# Editing an antibody Fv against an integrase DNA-binding domain-containing protein

A tryptophan sits in a proline-rich loop near the C-terminus of the target, an integrase DNA-binding domain-containing protein from Alphaproteobacteria. Just before that loop runs a helix with many charged side chains.

Target sequence: MTKSDTSAGFRAWWDLLSDETKAGIDRRVAWMAFVAGSRHRMYPPKNTYRFRAGRWIVTVTADTVEDARVKAVEKLDQRAEKLGATPPPSGWPLTKIAGSA

Starting Fv: VH: EVQLQESGPSLVKPSQTLSLTCSVTGDSFGIYYSSWIRKFPGNKLEYMGYIRLSGRAYYHPSLKSRISITRDTSKNQHYLQLSSVTTEDTATYYCANLEQGYWGEGTLVTVSA VL: DIVLTQSPATLSVTPGDSVSLSCRASQSVGKYLHWYQQKSHESPRLLIKYASQSLSGIPSRFSGSGSGTDFTLSINSVETEDFGMYFCQQSNSSFATFGGGTKLEIK

Co-folded model of the target and the binder:
């Protein structure tokens, strides 16, 4: 894979992003991340999820939103235990934050 | 959707240990909270305890010396053990996922000599 | 434990009437209050979550309101299949607690 192929791939990917997304991303940082994942991946990764649970926010990576919810629950449980609390008996009120994968 | 089914003996003698199984079927991650709840004659509901995805169990203090909740993830089963039962433990026992609002059918357990 | 007090204990109505069932908590539970229906020989059925959130598959005649300590389940135009027990459940503490229930019966 040549640098020319990588540059063309990045430009194609960058041009597909919405203006809102571009406004939130430093182009140089996006280039560095694209090169790090250079084989075929469009950036940002689709596998990063953010959830709100009341006042808490957690970020996880997963293949699907279903897997992401499980990982979010695990993180929230651990946080609660570290604070000396118990997880809620009816579950965490998870809401996926808009703009996350 | 998640389906829950309780199983175990319907009659237990005083001083013995009540042992129940909750079998969980359905898609994927349907059980984040596996709770055990019982309904006494007269329709009073009591929350007994629950087990988390990590395998850590939490017990209501009124039962803490007598209760054990465990699981076997390879079988998708959760287990309730309640030791030293008396006639006051006669109730319908449910397993439930309170996050999703799914309850098993319940199983009546009578404690009688 | 947080005590949930439901009133009335029994509510006798004619189909078509609109009714309200009360649940009062001994201390604030915020919005962490849920409503169930349980008919004879059936498992509980979740009607309303987080005080007022509708659920798929639940008839629109069921609605909930309230926060803190005072909560209401409303049934607009009761139907014959609605008769049975209704109870509230809180999830604001380490362990769930349940109200004593309201029996909805035909007059």

Residues are numbered sequentially along each chain, not by an antibody scheme. All structures and binding effects here were computed rather than measured, and reflect how a prediction model judged each interface. The starting Fv, which served as the first lead, could not be placed reliably on the target.

## 1. VH Y50F and VL K49S

This mutant removed the hydroxyl from VH Tyr50 in CDR-H2 and the charge from framework residue VL Lys49, neither of which had an assignable target contact. Predicted binding was unchanged. The Fv still lacked a dependable placement, and the edits were dropped.

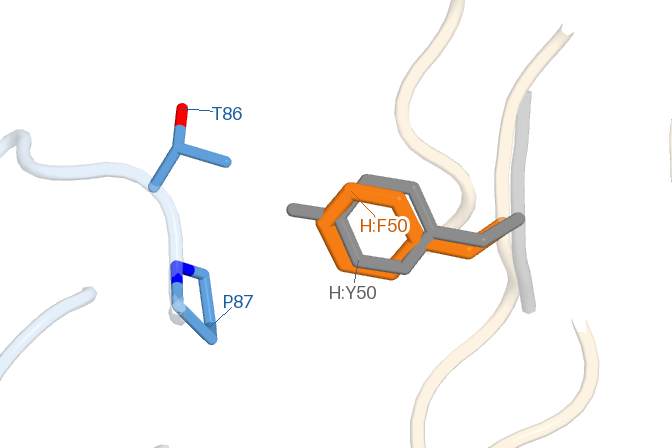
VH Y50F near target Thr86 and Pro87, with the old side chain gray, the new one orange and target residues blue. Here and below, any dashes link polar atoms that lie close in one sampled model; the text goes by what most predictions agree on, which may be fewer bonds.

## 2. VH Y32L, S35R and Y50D

VH Tyr32 and Ser35 in CDR-H1 became leucine and arginine, and VH Tyr50 became aspartate. None had a defined partner. The mutant performed like the current lead in silico and was not kept. Trading two rings for smaller side chains and adding two charges left the docking unresolved.

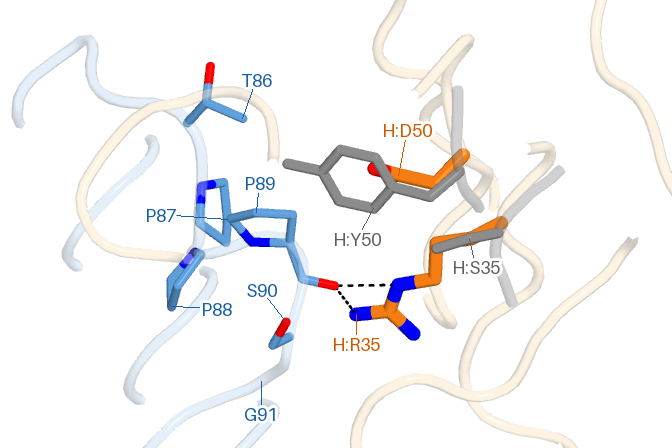
VH S35R and Y50D beside the target loop from Thr86 to Gly91.

## 3. VH F29Y and VL S91A

A hydroxyl was added at VH Phe29 in CDR-H1 and removed at VL Ser91 in CDR-L3, both without established contacts. The pair was expected to leave affinity about where it was. No convincing complex emerged, and the start remained the lead.

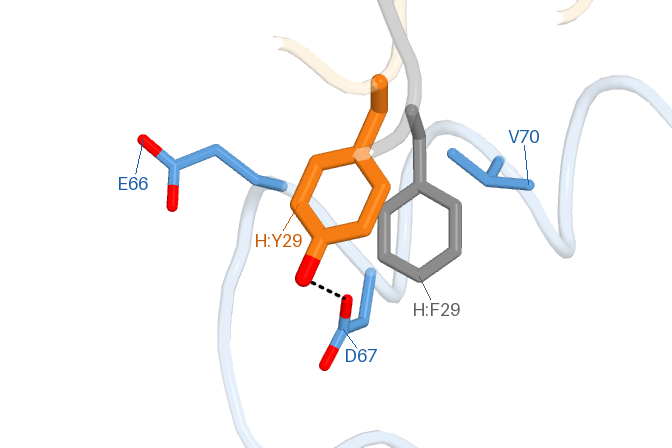
VH F29Y with target Glu66, Asp67 and Val70, the old binder overlaid on the new pose.

## 4. VH F29Y, VH Y58R and VL Y32P

VH F29Y was combined with arginine for VH Tyr58 in CDR-H2 and proline for VL Tyr32 in CDR-L1. The old residues again had no reliable contacts. This mutant underperformed in silico and was discarded. Proline can distort a loop, but with both designs poorly placed, no contact explained the decline.

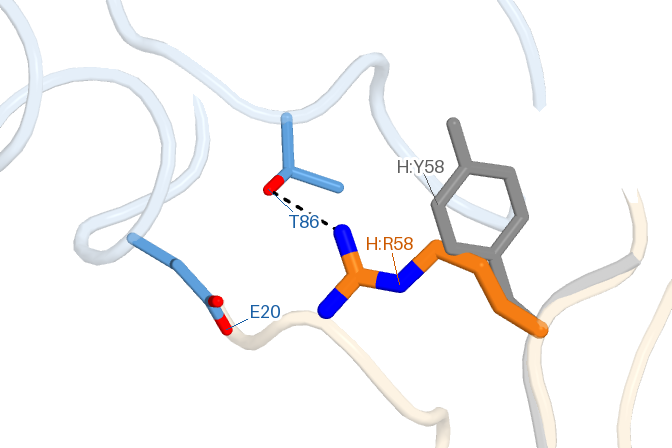
VH Y58R with target Glu20 and Thr86, the old binder overlaid on the new pose.

## 5. VH E99A

Alanine replaced VH Glu99, an acidic CDR-H3 residue with no identifiable partner. The edit was predicted to be tolerated but brought no gain, so glutamate stayed. Because the pose remained uncertain, this said little about the residue's role in a docked Fv.

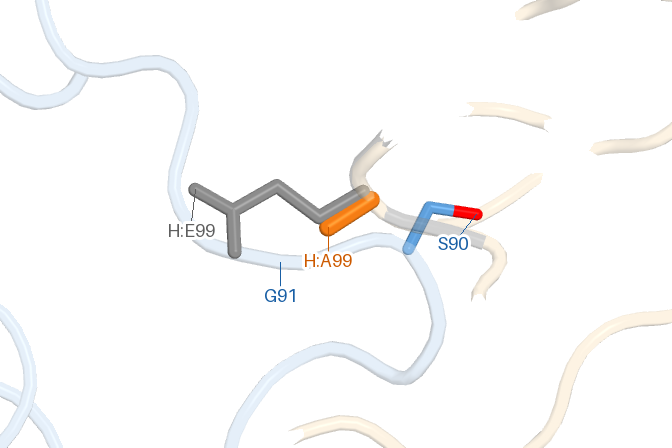
VH E99A with target Ser90 and Gly91, the old binder overlaid on the new pose.

## 6. VH I31R, VL L55M and VL F95T

Three hydrophobic residues without defined contacts were changed: VH Ile31 in CDR-H1, VL Leu55 in CDR-L2 and VL Phe95 in CDR-L3. Predicted binding was stronger, and the mutant became the current lead.

The Fv now had a credible pose across the target's helix and proline-rich loop. Yet VH Arg31 only grazed target Val70, and VL Met55 and Thr95 made no persistent target contact. These contacts did not explain the gain, and no single edit could be credited.

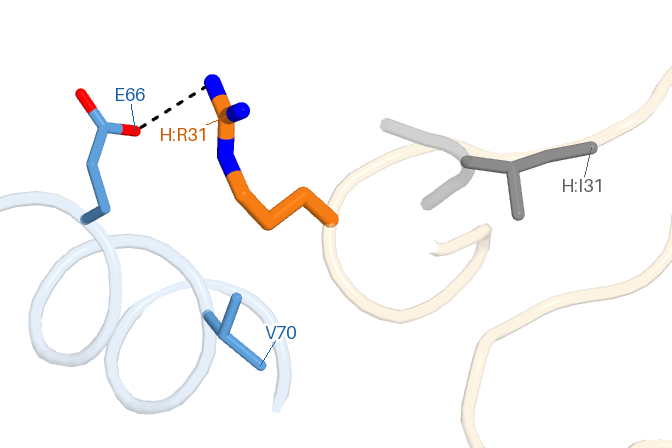
VH I31R with target Glu66 and Val70, the old binder overlaid on the new pose.

## 7. VH R56K

VH Arg56 in CDR-H2, which lay against target Glu81 and formed a salt bridge with it, became lysine. The computed effect on binding was neutral, and the lead stood. Lysine kept the charge but hardly reached Glu81, suggesting that the bridge contributed little.

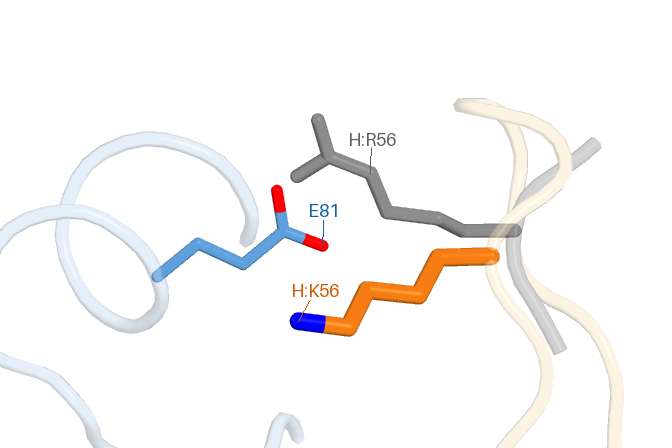
VH R56K beside target Glu81.

## 8. VH G30P, S35R and L98T

In CDR-H1, VH Gly30 brushed target Val70 and VH Ser35 brushed target Pro89. In CDR-H3, VH Leu98 rested against target Ser90. Replacing them with proline, arginine and threonine was predicted to be severely damaging, and the lead was retained.

The mutant no longer docked reliably. Proline may have strained CDR-H1, arginine may have crowded the target loop, or threonine may have given up useful packing. The combination could not separate these possibilities.

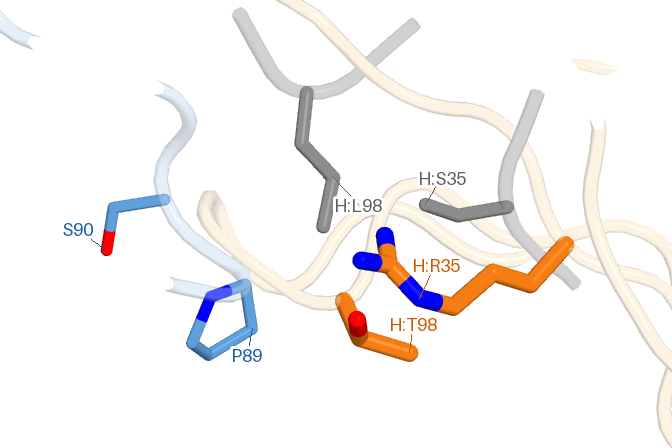
VH S35R and L98T with target Pro89 and Ser90.

## 9. VH G30L, Y50R and Y58L

VH Gly30, at the fringe of target Val70, was edited together with two CDR-H2 tyrosines. VH Tyr50 hydrogen-bonded to the backbone of target Pro87 and packed against Pro89. VH Tyr58 hydrogen-bonded to target Glu81 and contacted Glu81, Thr86 and Pro87. The edits were expected to reduce affinity sharply and were rejected.

The defined pose was lost. Aromatic rings pair well with proline, so losing Tyr50 was a plausible cause, though this mutant did not isolate it.

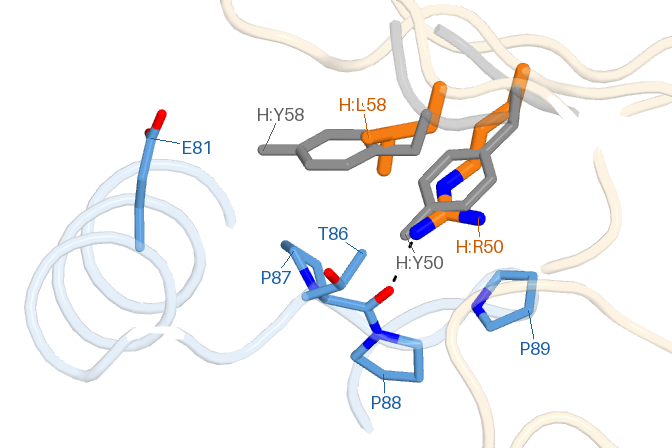
VH Y50R and Y58L with target Glu81 and Thr86 through Pro89.

## 10. VH G30E

Glutamate alone replaced VH Gly30 and its glancing contact with target Val70. Predicted binding barely moved, and the edit was not adopted. Glu30 found no lasting partner, while VH Leu53 lost its packing against target Glu74. Position 30 apparently could accept a side chain without gaining from it.

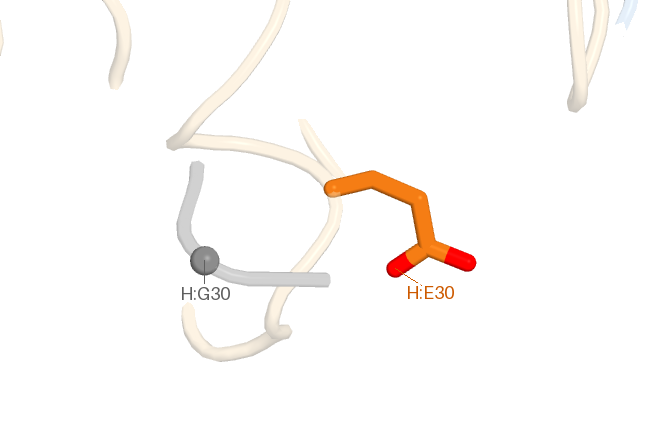
VH G30E, the old binder overlaid on the new pose, with no target residue close enough to draw.

## 11. VH Y58I

Isoleucine replaced VH Tyr58, which had hydrogen-bonded to target Glu81 and packed against Glu81, Thr86 and Pro87. The mutant outperformed the current lead by a wide margin in silico and took its place.

Ile58 touched only target Thr86, but the interface changed elsewhere. VH Arg31 gained a salt bridge to target Asp67 and a backbone hydrogen bond with Arg69, and VH Tyr32 packed against Arg69. Meanwhile, VH Arg52 lost its salt bridge to target Asp77, and VL Lys49 its hydrogen bond to the target Ser90 backbone. The smaller side chain may have let the Fv settle with CDR-H1 better seated on the helix.

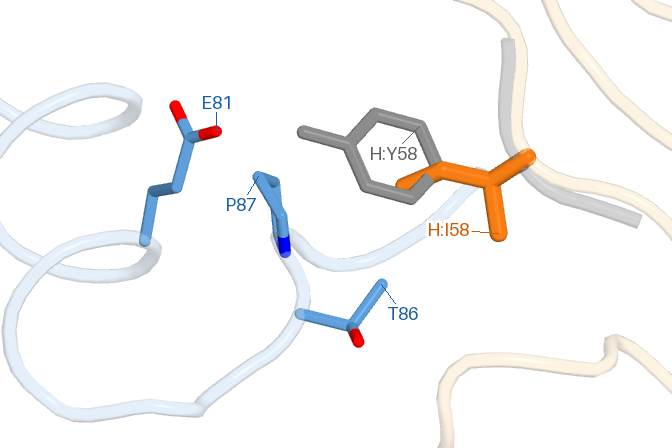
VH Y58I with target Glu81, Thr86 and Pro87.

## 12. VH R52D

The charge was reversed at VH Arg52 in CDR-H2, which now packed against target Pro87. This was predicted to be tolerated, without displacing the lead.

Asp52 contacted target Asp77 and Pro87, bringing two negative charges together, and VH Arg56 lost its bridge to Glu81. However, VH Arg31 gained a salt bridge to target Glu66, VH Tyr33 packed against Pro89, and VH Leu53 made a backbone hydrogen bond with Asp77. These gains may have offset the repulsion.

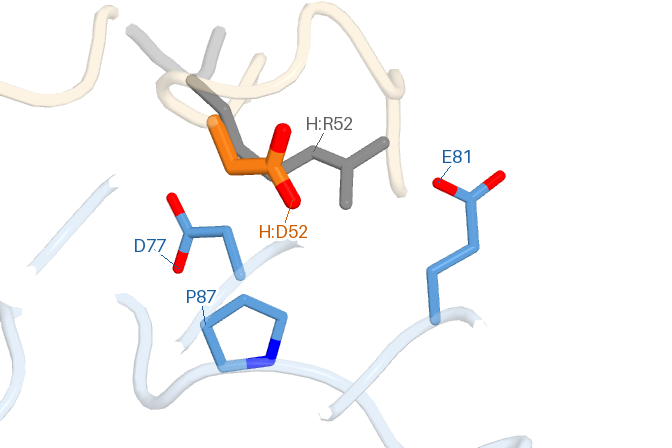
VH R52D with target Asp77, Glu81 and Pro87.

## 13. VH R52I and R56K

Two CDR-H2 arginines were exchanged: VH Arg52, against target Pro87, for isoleucine, and VH Arg56, bridged to target Glu81, for lysine. The pair was predicted to strengthen binding, and both edits entered the current lead.

Ile52 packed against target Asp77 and Pro87, while Lys56 made only marginal contact with Glu81. An uncharged side chain could plausibly fill this space without aspartate's repulsion. R56K had been neutral on an earlier lead, which pointed toward Ile52, but R52I was never tested alone.

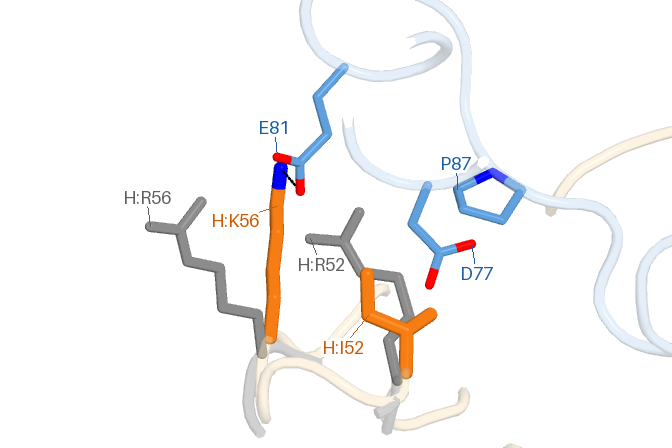
VH R52I and R56K with target Asp77, Glu81 and Pro87.

## 14. VH I58L

VH Ile58, in contact with target Thr86, became its isomer leucine. The two designs were about level in silico, so isoleucine stayed. Leu58 lightly touched target Thr86 and Pro87. Either aliphatic shape seemed acceptable, making Y58L a less likely cause of the decline in mutant 9, although the background differed.

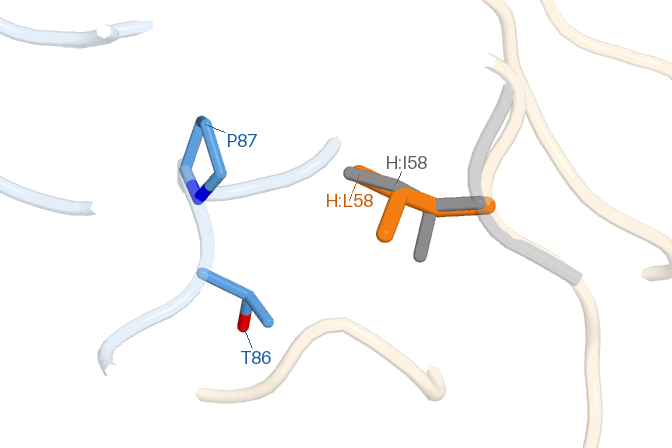
VH I58L with target Thr86 and Pro87.

## 15. VH L98R, VL S91A and VL S94R

VH Leu98 and VL Ser91 both packed against target Pro89 and Ser90, while VL Ser94 in CDR-L3 contacted Thr86. Changing them to arginine, alanine and arginine made little difference to predicted binding, and the edits were not kept.

VH Arg98 had no stable target contact, and VL Ala91 retained only Pro89. VL Arg94 kept Thr86 and added a backbone hydrogen bond with it. VH Tyr50 gained packing against target Pro88, and VL His34 formed a hydrogen bond to Ser90 as VL Gln89 lost its own. Gains and losses appeared to balance.

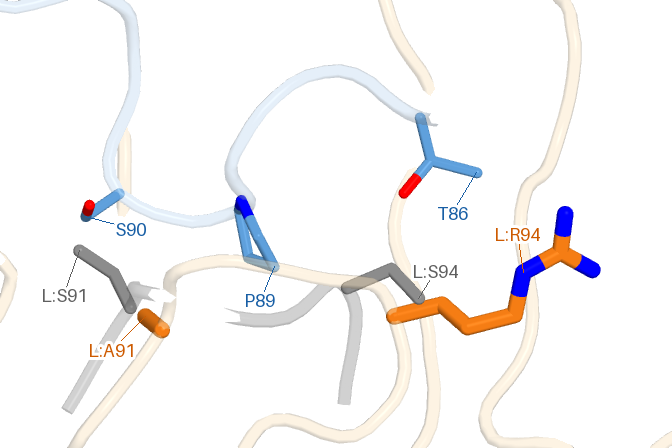
VL S91A and S94R with target Thr86, Pro89 and Ser90.

## The best design

Mutant 13 was the best overall, with a confidently modelled interface and far stronger predicted binding than the start. It carried VH I31R, R52I, R56K and Y58I, plus VL L55M and F95T.

Final Fv: VH: EVQLQESGPSLVKPSQTLSLTCSVTGDSFGRYYSSWIRKFPGNKLEYMGYIILSGKAIYHPSLKSRISITRDTSKNQHYLQLSSVTTEDTATYYCANLEQGYWGEGTLVTVSA VL: DIVLTQSPATLSVTPGDSVSLSCRASQSVGKYLHWYQQKSHESPRLLIKYASQSMSGIPSRFSGSGSGTDFTLSINSVETEDFGMYFCQQSNSSTATFGGGTKLEIK

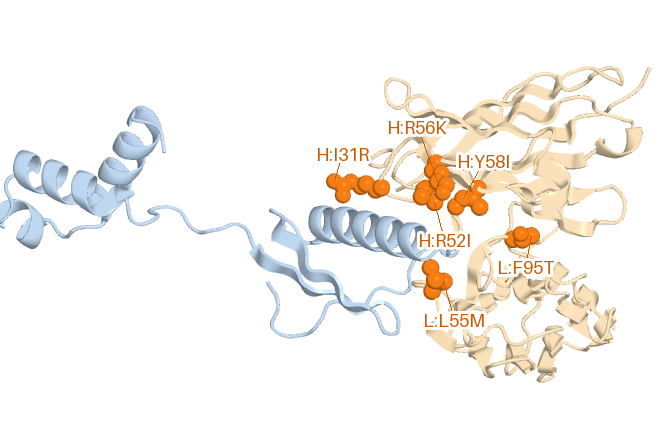
The final complex, with the target pale blue, the binder pale orange and side chains that differ from the start as orange spheres.

## What the predictions favor

On the target helix, the predictions favored complementary charges at one end and packing farther along. VH Arg31 bridged to Asp67 and hydrogen-bonded to the Glu66 backbone, while VH Glu99 and Tyr32 met Arg69. VH Leu53 covered Val73 and Glu74. VH Tyr33 spanned helix and loop, hydrogen-bonding to Asp77 and Trp92.

The target's proline-rich loop was held by aromatic rings and small or polar neighbors. VH Tyr47 and Tyr50 lay against Pro89, and VL Tyr32 and Tyr50 against Pro93. The VH and VL Tyr50 residues also hydrogen-bonded to the backbones of Pro87 and Gly91, respectively. VH Leu98 and VL His34, Gln89 and Ser91 surrounded Ser90. Most of these residues were never varied alone, so their importance was inferred from the pose.

The clearest preference was for a compact aliphatic residue over tyrosine at VH 58, beside target Thr86. Isoleucine also appeared to suit VH 52, whereas salt bridges to target Asp77 and Glu81 seemed dispensable. The predictions argued against the combinations that put arginine at VH 35 or VH 50, next to the proline-rich loop, although neither edit was isolated as the cause.